# Designing a minibinder against an Asp23/Gls24 family protein

The target was an Asp23/Gls24 family envelope stress response protein from Coprothermobacter.

Target sequence: MKIRIKAKAIAQYLSKVIKSCYGITSVPKSSLKDYASGLVGLYAYDEGVLVRIKDNVVYATVHVVVDPLSPIAAIVKNLRESLDYAFKKLLIKDYEVDVKIHVAKERA

Starting binder sequence: MSTVEVEVRVANPNDEEFRRFEPVLRELLREARRSSGSEGSRSRFRVRMFFPNGGYFEVIIEYN

All structures and effects on binding described here were predicted by computer, not measured.

## The pairing strand and the neighbouring helix

The first candidate changed binder Phe21 to Tyr and Arg44 to Tyr. Phe21, in the binder's helix, lay against target Pro68 and Ile72. Arg44, in its second strand, made backbone hydrogen bonds with target Tyr95 and Val97 and a salt bridge with Glu96. Compared with the starting design, this candidate showed a predicted loss of affinity and was set aside. It could not be placed reliably on the target. Losing the charge pair or adding a hydroxyl to a nonpolar contact could have been responsible.

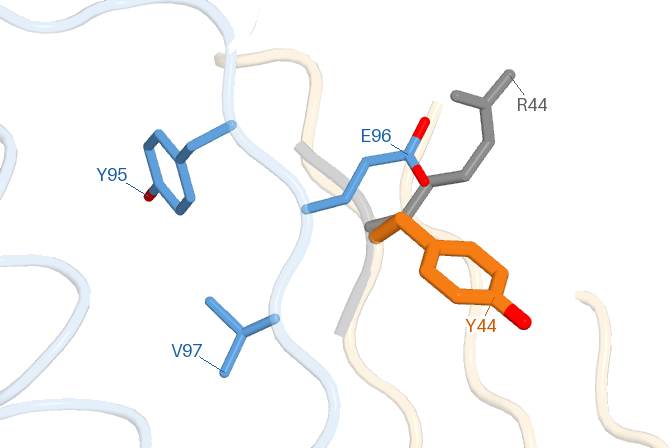
Arg44 to Tyr beside target Tyr95, Glu96 and Val97, with the old side chain gray, the new one orange and target residues blue. Dashes in these pictures mark polar contacts in a single prediction; a bond that most other predictions lack is treated as absent in the text.

Next, on the same binder strand, came Val47 to Tyr and Met49 to Val. Val47 touched target Val76 and Ile101, while Met49 touched Ile72 and Ile101. Predicted binding improved, and this candidate became the incumbent, the best design so far. Tyr47 kept the old contacts and also reached target Arg80 and Val99, while Val49 retained only Ile101. Either the wider coverage or valine's preference for strands may have helped.

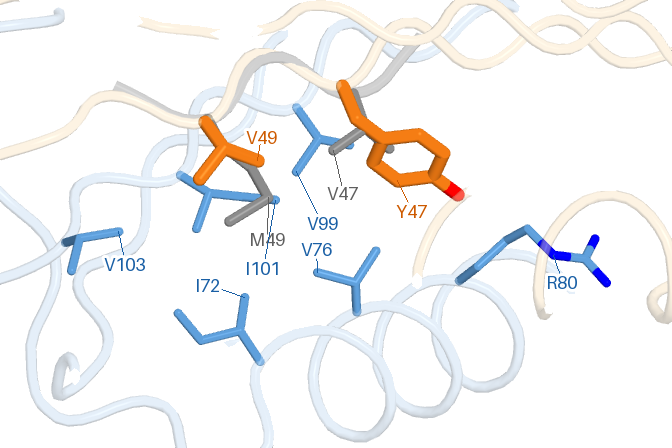
Val47 to Tyr and Met49 to Val among target Ile72, Val76, Arg80, Val99 and Ile101.

Binder Arg42 to Gln was paired with Arg46 to Trp. Arg42 bonded to the backbone of target Lys93 and Tyr95 and formed a salt bridge with Asp94. Arg46 bonded to the backbone of target Val97 and Val99 and rested on Asp98. Together, the edits severely impaired predicted binding and were dropped. No dependable complex emerged. Both removed positive charge beside an acidic stretch of the target, a plausible cause.

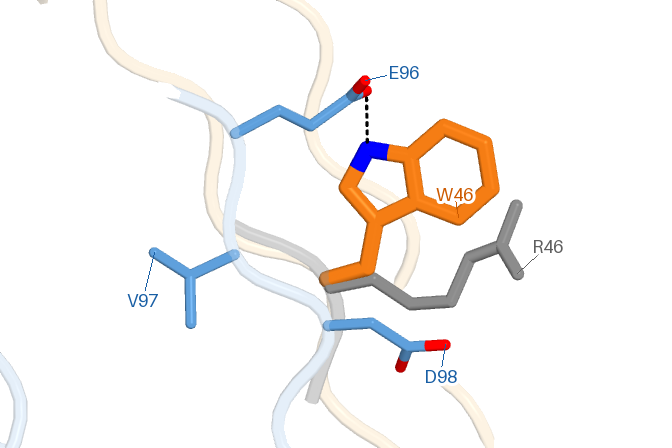
Arg46 to Trp opposite target Glu96, Val97 and Asp98.

Another candidate combined binder Phe21 to Leu, Val24 to Phe and Ser38 to Asn. In the incumbent, Phe21 grazed target Val103, Val24 touched Ile72, and Ser38 brushed Asp84 and Tyr95. Computed affinity stayed about level, so the incumbent stood. Phe24 spread across target Ile72, Ala73 and Val76, and Asn38 hydrogen-bonded to Tyr95 and the Asp84 backbone. However, Leu21 had no lasting contact and binder Arg20 lost its salt bridge with target Glu106, so gains and losses may have cancelled.

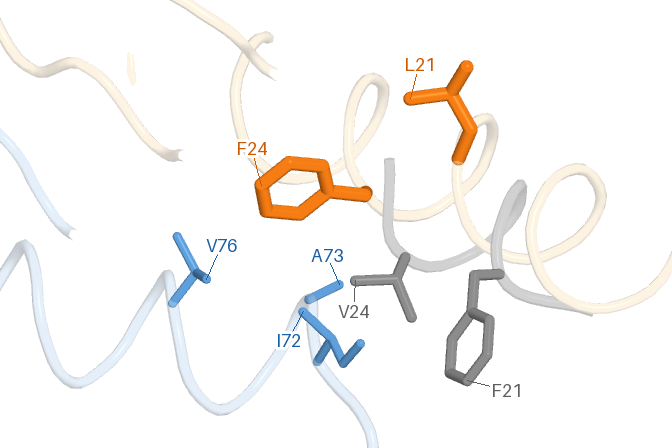
Val24 to Phe and Phe21 to Leu near target Ile72, Ala73 and Val76, with the old binder overlaid on the new pose.

Binder Leu28 to Phe and Arg42 to Gly followed. Leu28 lay against target Ala73 and Val76, and Arg42 held Lys93, Asp94 and Tyr95 as before. With these edits, binding was expected to be poorer, and neither was kept. Phe28 touched only target Val76, while Gly42 lost the salt bridge and the backbone bond to Lys93. Glycine's flexibility may have frayed this end of the strand pairing.

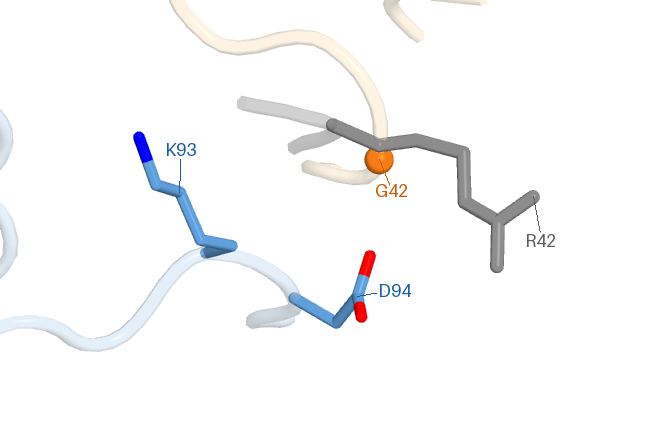
Arg42 to Gly beside target Lys93 and Asp94.

The next binder edits were Arg44 to Glu, Tyr47 to Leu and Tyr63 to Leu. Arg44 paired with target Glu96, Tyr47 covered Val76, Arg80, Val99 and Ile101, and Tyr63, on the binder's third strand, leaned on target Arg80. Relative to the incumbent, the candidate showed a large predicted loss of affinity and was discarded. Its position on the target was uncertain. Repulsion between Glu44 and target Glu96 was one possible cause, the removal of the rings beside Arg80 another.

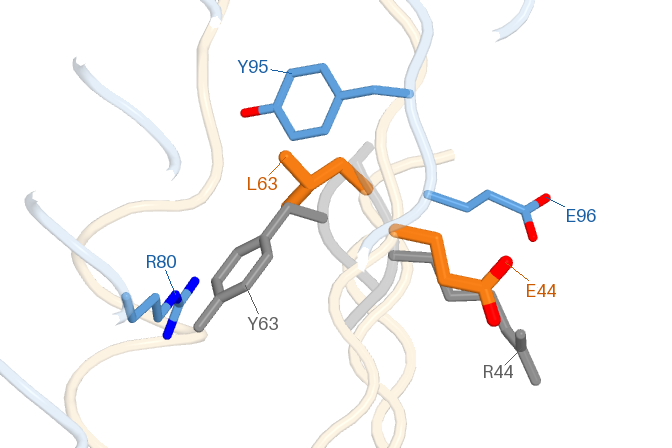
Arg44 to Glu and Tyr63 to Leu with target Arg80, Tyr95 and Glu96.

## Along the target's helix and edge strand

Binder Glu31 to Gln, Ser43 to His and Tyr47 to Val were tried together. Glu31 touched target Lys77, Ser43 touched Tyr95, and Tyr47 spanned the target's helix and strand. Modelled binding improved, making this the new incumbent. Gln31 only skimmed target Lys77, Arg80 and Glu81, His43 stayed against Tyr95, and the restored Val47 touched Val76. The contacts did not explain the gain, but tyrosine at binder position 47 was evidently dispensable.

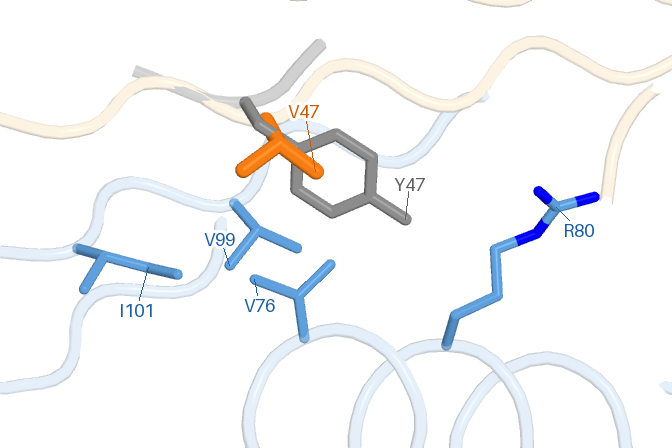
Tyr47 to Val near target Val76, Arg80, Val99 and Ile101.

A further candidate carried binder Glu7 to Thr, Arg20 to Gln and His43 to Gln. Glu7 had no lasting target contact, Arg20 hydrogen-bonded to the backbone of target Pro68 and Ser70, and His43 lay on Tyr95. The edits had little effect on predicted binding and were not adopted. Thr7 remained off the interface. Gln20 bonded to the backbone of target Ser70 and Ile72, and Gln43 to Tyr95 and the Lys93 backbone, perhaps compensating for what was removed.

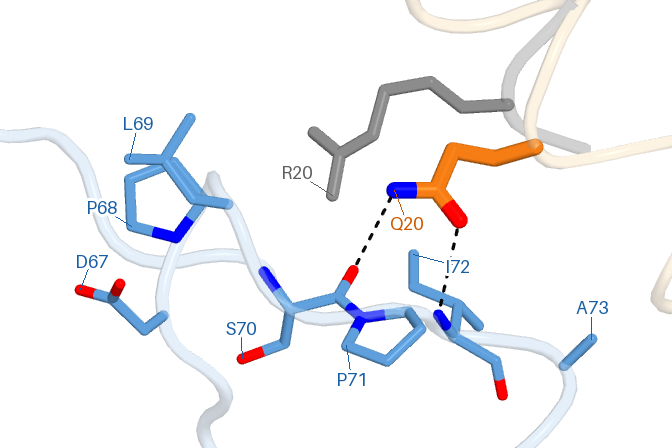
Arg20 to Gln beside the target segment from Asp67 to Ala73.

Binder Arg20 to Gln, at the same target loop, was then combined with Arg48 to Ile. Arg48 bonded to the backbone of target Val99 and Ile101 and formed a salt bridge with Asp98, but also lay against the like-charged Lys100. Computed affinity fell, and the incumbent remained. Gln20 bonded as before, while Ile48 kept the backbone bonds without the salt bridge. Binder Arg42 and Arg44 lost their backbone bonds to target Tyr95, so a loosened strand pairing may have contributed.

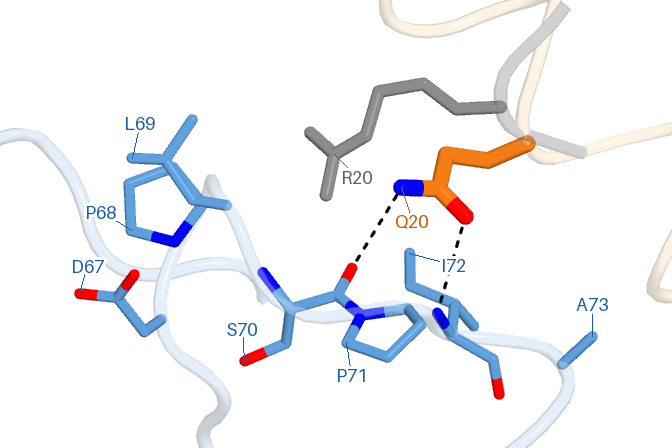
Arg20 to Gln near target Pro68, Ser70 and Ile72.

Next were binder Gln31 to Leu and Val47 to Gly. Gln31 lightly touched target Lys77, Arg80 and Glu81, and Val47 sat against Val76. Binding was expected to be much poorer, and the pair was rejected. No trustworthy placement was found. Glycine probably left a cavity and destabilized the strand, although leucine among charged target residues may also have hurt.

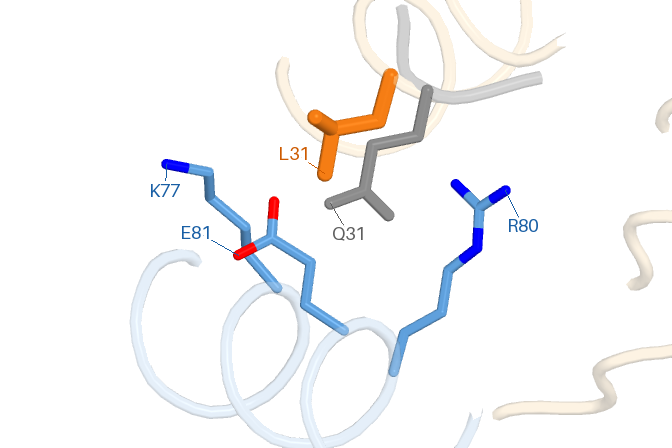
Gln31 to Leu near target Lys77, Arg80 and Glu81.

## Opposite target Asp98 and Lys100

Binder Arg46 to Glu was combined with Arg48 to Lys. Both arginines formed salt bridges with target Asp98, and Arg48 also lay near Lys100. Against the incumbent, this candidate lost predicted affinity and was not retained. Both new residues kept their backbone bonds, but the salt bridges vanished. Glu46 now faced negative target Asp98 and Lys48 faced positive Lys100, suggesting repulsion at both places.

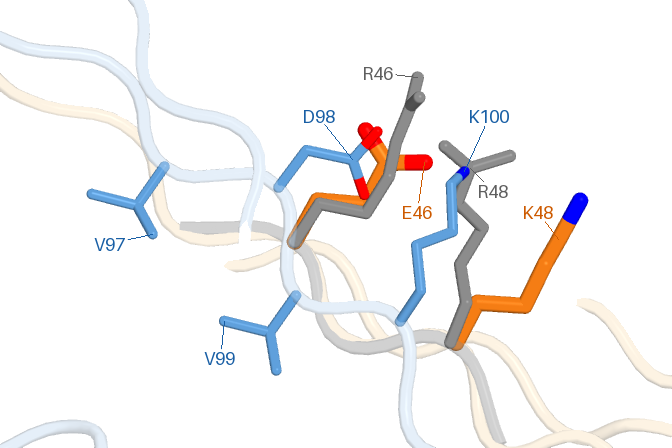
Arg46 to Glu and Arg48 to Lys opposite target Val97, Asp98, Val99 and Lys100.

Then came binder Ser41 to Ala and Arg48 to Thr. Ser41, in the loop before the pairing strand, hydrogen-bonded to the backbone of target Lys93, while Arg48 lay between Asp98 and Lys100. Predicted binding improved, and the candidate took over as incumbent. Ala41 rested on target Tyr95, Thr48 kept the backbone bonds, and binder Gln31 gained a hydrogen bond to target Arg80. Threonine suits strands and avoids repelling Lys100. Yet the same was true of isoleucine, whose candidate fared worse, so threonine's polarity or the accompanying edits may have mattered.

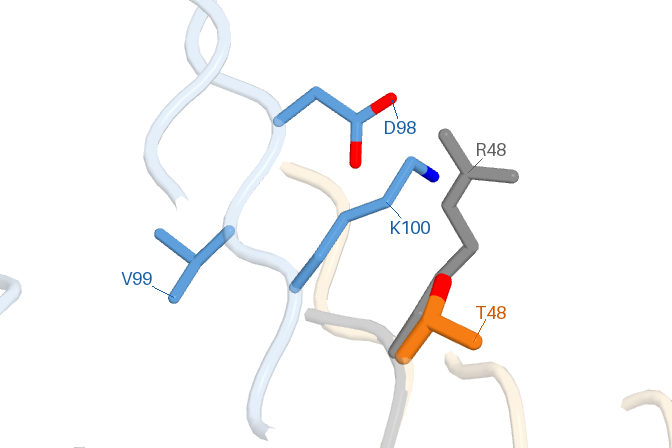
Arg48 to Thr beside target Asp98, Val99 and Lys100.

## The rim of the interface and target Arg80

One candidate joined binder Val24 to Ser, His43 to Arg and Pro52 to Ala. Val24 touched target Ile72 and Ala73, His43 touched Glu96, and Pro52 lay against Val103 and Lys105. These edits greatly impaired modelled binding and were dropped. Arg43 gained a salt bridge with target Asp84, but Ser24 lost Ile72 and Ala52 lost Val103. The lost nonpolar contacts may have outweighed the new charge pair.

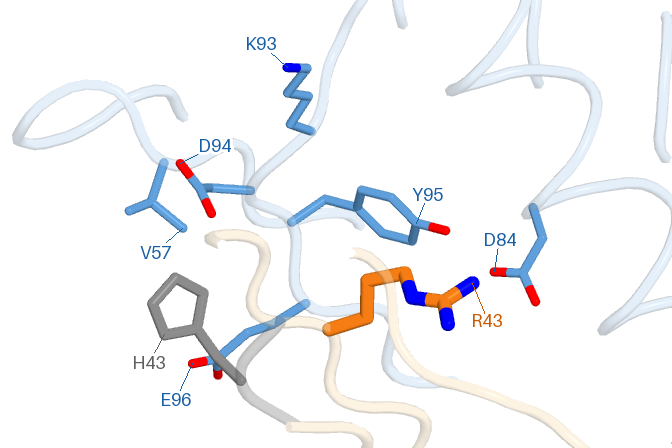
His43 to Arg near target Asp84, Tyr95 and Glu96.

Binder Val4 to Ile and Glu39 to Pro followed. Val4, in the first strand, made no persistent target contact, and Glu39, in a loop, only grazed target Lys93. Computed affinity went down, leaving the incumbent in place. Neither new residue held on to the target, and binder Gln31 lost its hydrogen bond to target Arg80. Any effect was presumably indirect.

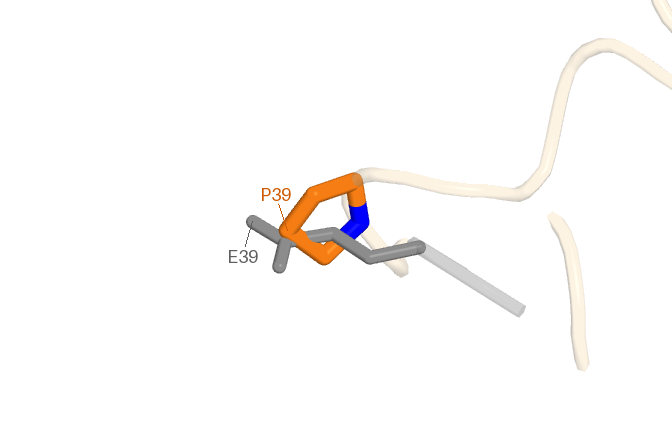
Glu39 to Pro, with no target residue close enough to be drawn.

Binder Gln31 to Glu was paired with Tyr63 to His. Both original residues hydrogen-bonded to target Arg80. With these edits, binding was expected to be far poorer, and neither was kept. His63 preserved its bond, whereas Glu31 touched target Lys77 instead. The contacts hardly explained so large a loss, but an acid placed near basic residues did not guarantee a benefit.

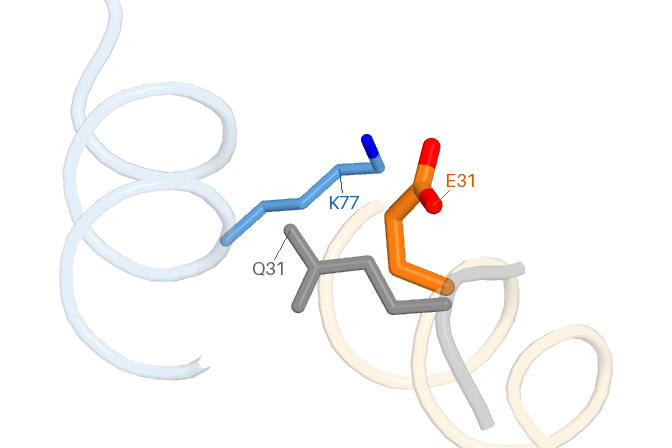
Gln31 to Glu beside target Lys77, with the old binder overlaid on the new pose.

Another candidate carried binder Glu16 to Arg, Val24 to Ala and Glu39 to Pro. Glu16 had no regular target contact, Val24 touched target Ile72 and Ala73, and Glu39 brushed Lys93. It showed a predicted gain in affinity over the incumbent and replaced it. Arg16 and Pro39 stayed off the interface, while Ala24 kept target Ile72. Binder Phe21 gained target Ile72 and Val103, and binder Arg20 exchanged its backbone contacts for a salt bridge with target Glu106. A smaller side chain that, unlike serine, stayed nonpolar may have let the helix settle differently, though no edit was tested alone.

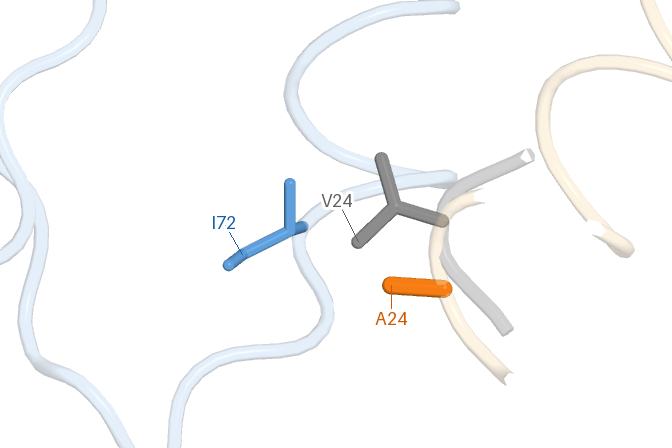
Val24 to Ala beside target Ile72, with the old binder overlaid on the new pose.

Next came binder Phe50 to Val, Pro52 to Leu and Tyr63 to Phe. Phe50 covered target Lys100 and His102, Pro52 touched Val103 and Lys105, and Tyr63 hydrogen-bonded to Arg80. Predicted binding was badly impaired, so the incumbent stayed. Val50 kept only its backbone bonds, Leu52 lost target Val103, and Phe63, lacking a hydroxyl, scarcely reached Arg80. Each loss could have contributed.

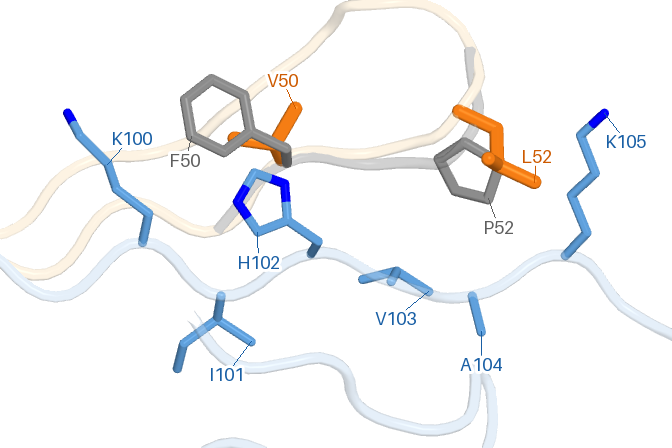
Phe50 to Val and Pro52 to Leu along target Lys100 to Lys105.

Binder Arg20 to Gln was also tried with Ser36 to Arg. Arg20 now formed a salt bridge with target Glu106, while Ser36 had no stable contact. Together the edits sharply reduced modelled binding and were rejected. Gln20 lay against target Ile72, Arg36 found no partner, and binder Phe21 lost target Val103. Gln20 had been tolerated in an earlier candidate, so the arginine may have mattered more once it paired with Glu106.

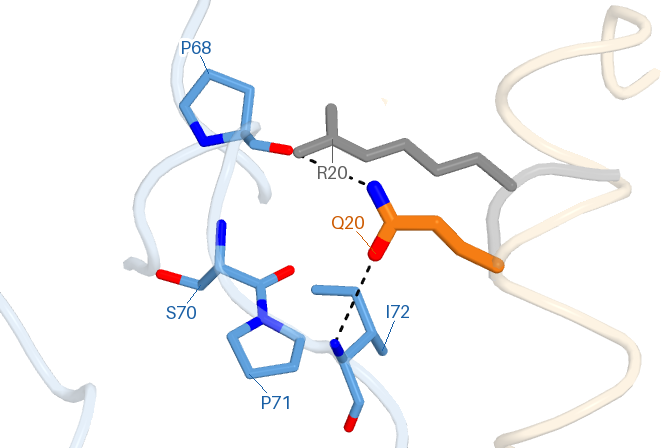
Arg20 to Gln near target Pro68, Ser70, Pro71 and Ile72, with the old binder overlaid on the new pose.

## What the target asks of a binder

The best design overall carried Glu16 to Arg, Val24 to Ala, Glu31 to Gln, Glu39 to Pro, Ser41 to Ala, Ser43 to His, Arg48 to Thr and Met49 to Val. It was predicted to bind far better than the starting design, with a confidently modelled interface.

Final binder sequence: MSTVEVEVRVANPNDREFRRFEPALRELLRQARRSSGSPGARHRFRVTVFFPNGGYFEVIIEYN

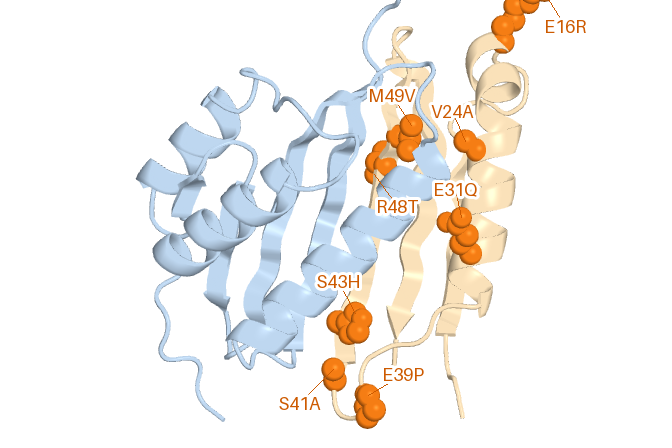
The final complex, with the target pale blue, the binder pale orange and side chains that differ from the start shown as orange spheres.

Because edits always came in groups, preferences at single positions remained inferences. The predictions favored a binder strand, residues 42 to 50, paired with the target backbone from Lys93 to Val103. On one face, they favored arginines at 42, 44 and 46 opposite target Asp94, Glu96 and Asp98, neutral Thr48 near Lys100, and Phe50 over Lys100 and His102. On the other, nonpolar Phe45, Val47 and Val49 met the patch around target Ile72, Val76, Val99 and Ile101, joined by Phe21, Ala24 and Leu28 from the binder's helix.

At the rim, the predictions favored binder Arg20 near target Glu106, Pro52 against Val103, His43 on Tyr95, neutral polar Gln31 near Lys77, and Tyr63 bonded to Arg80. They weighed against acids facing the target's acidic strand, glycine in the pairing strand, and replacing binder Pro52 or Tyr63.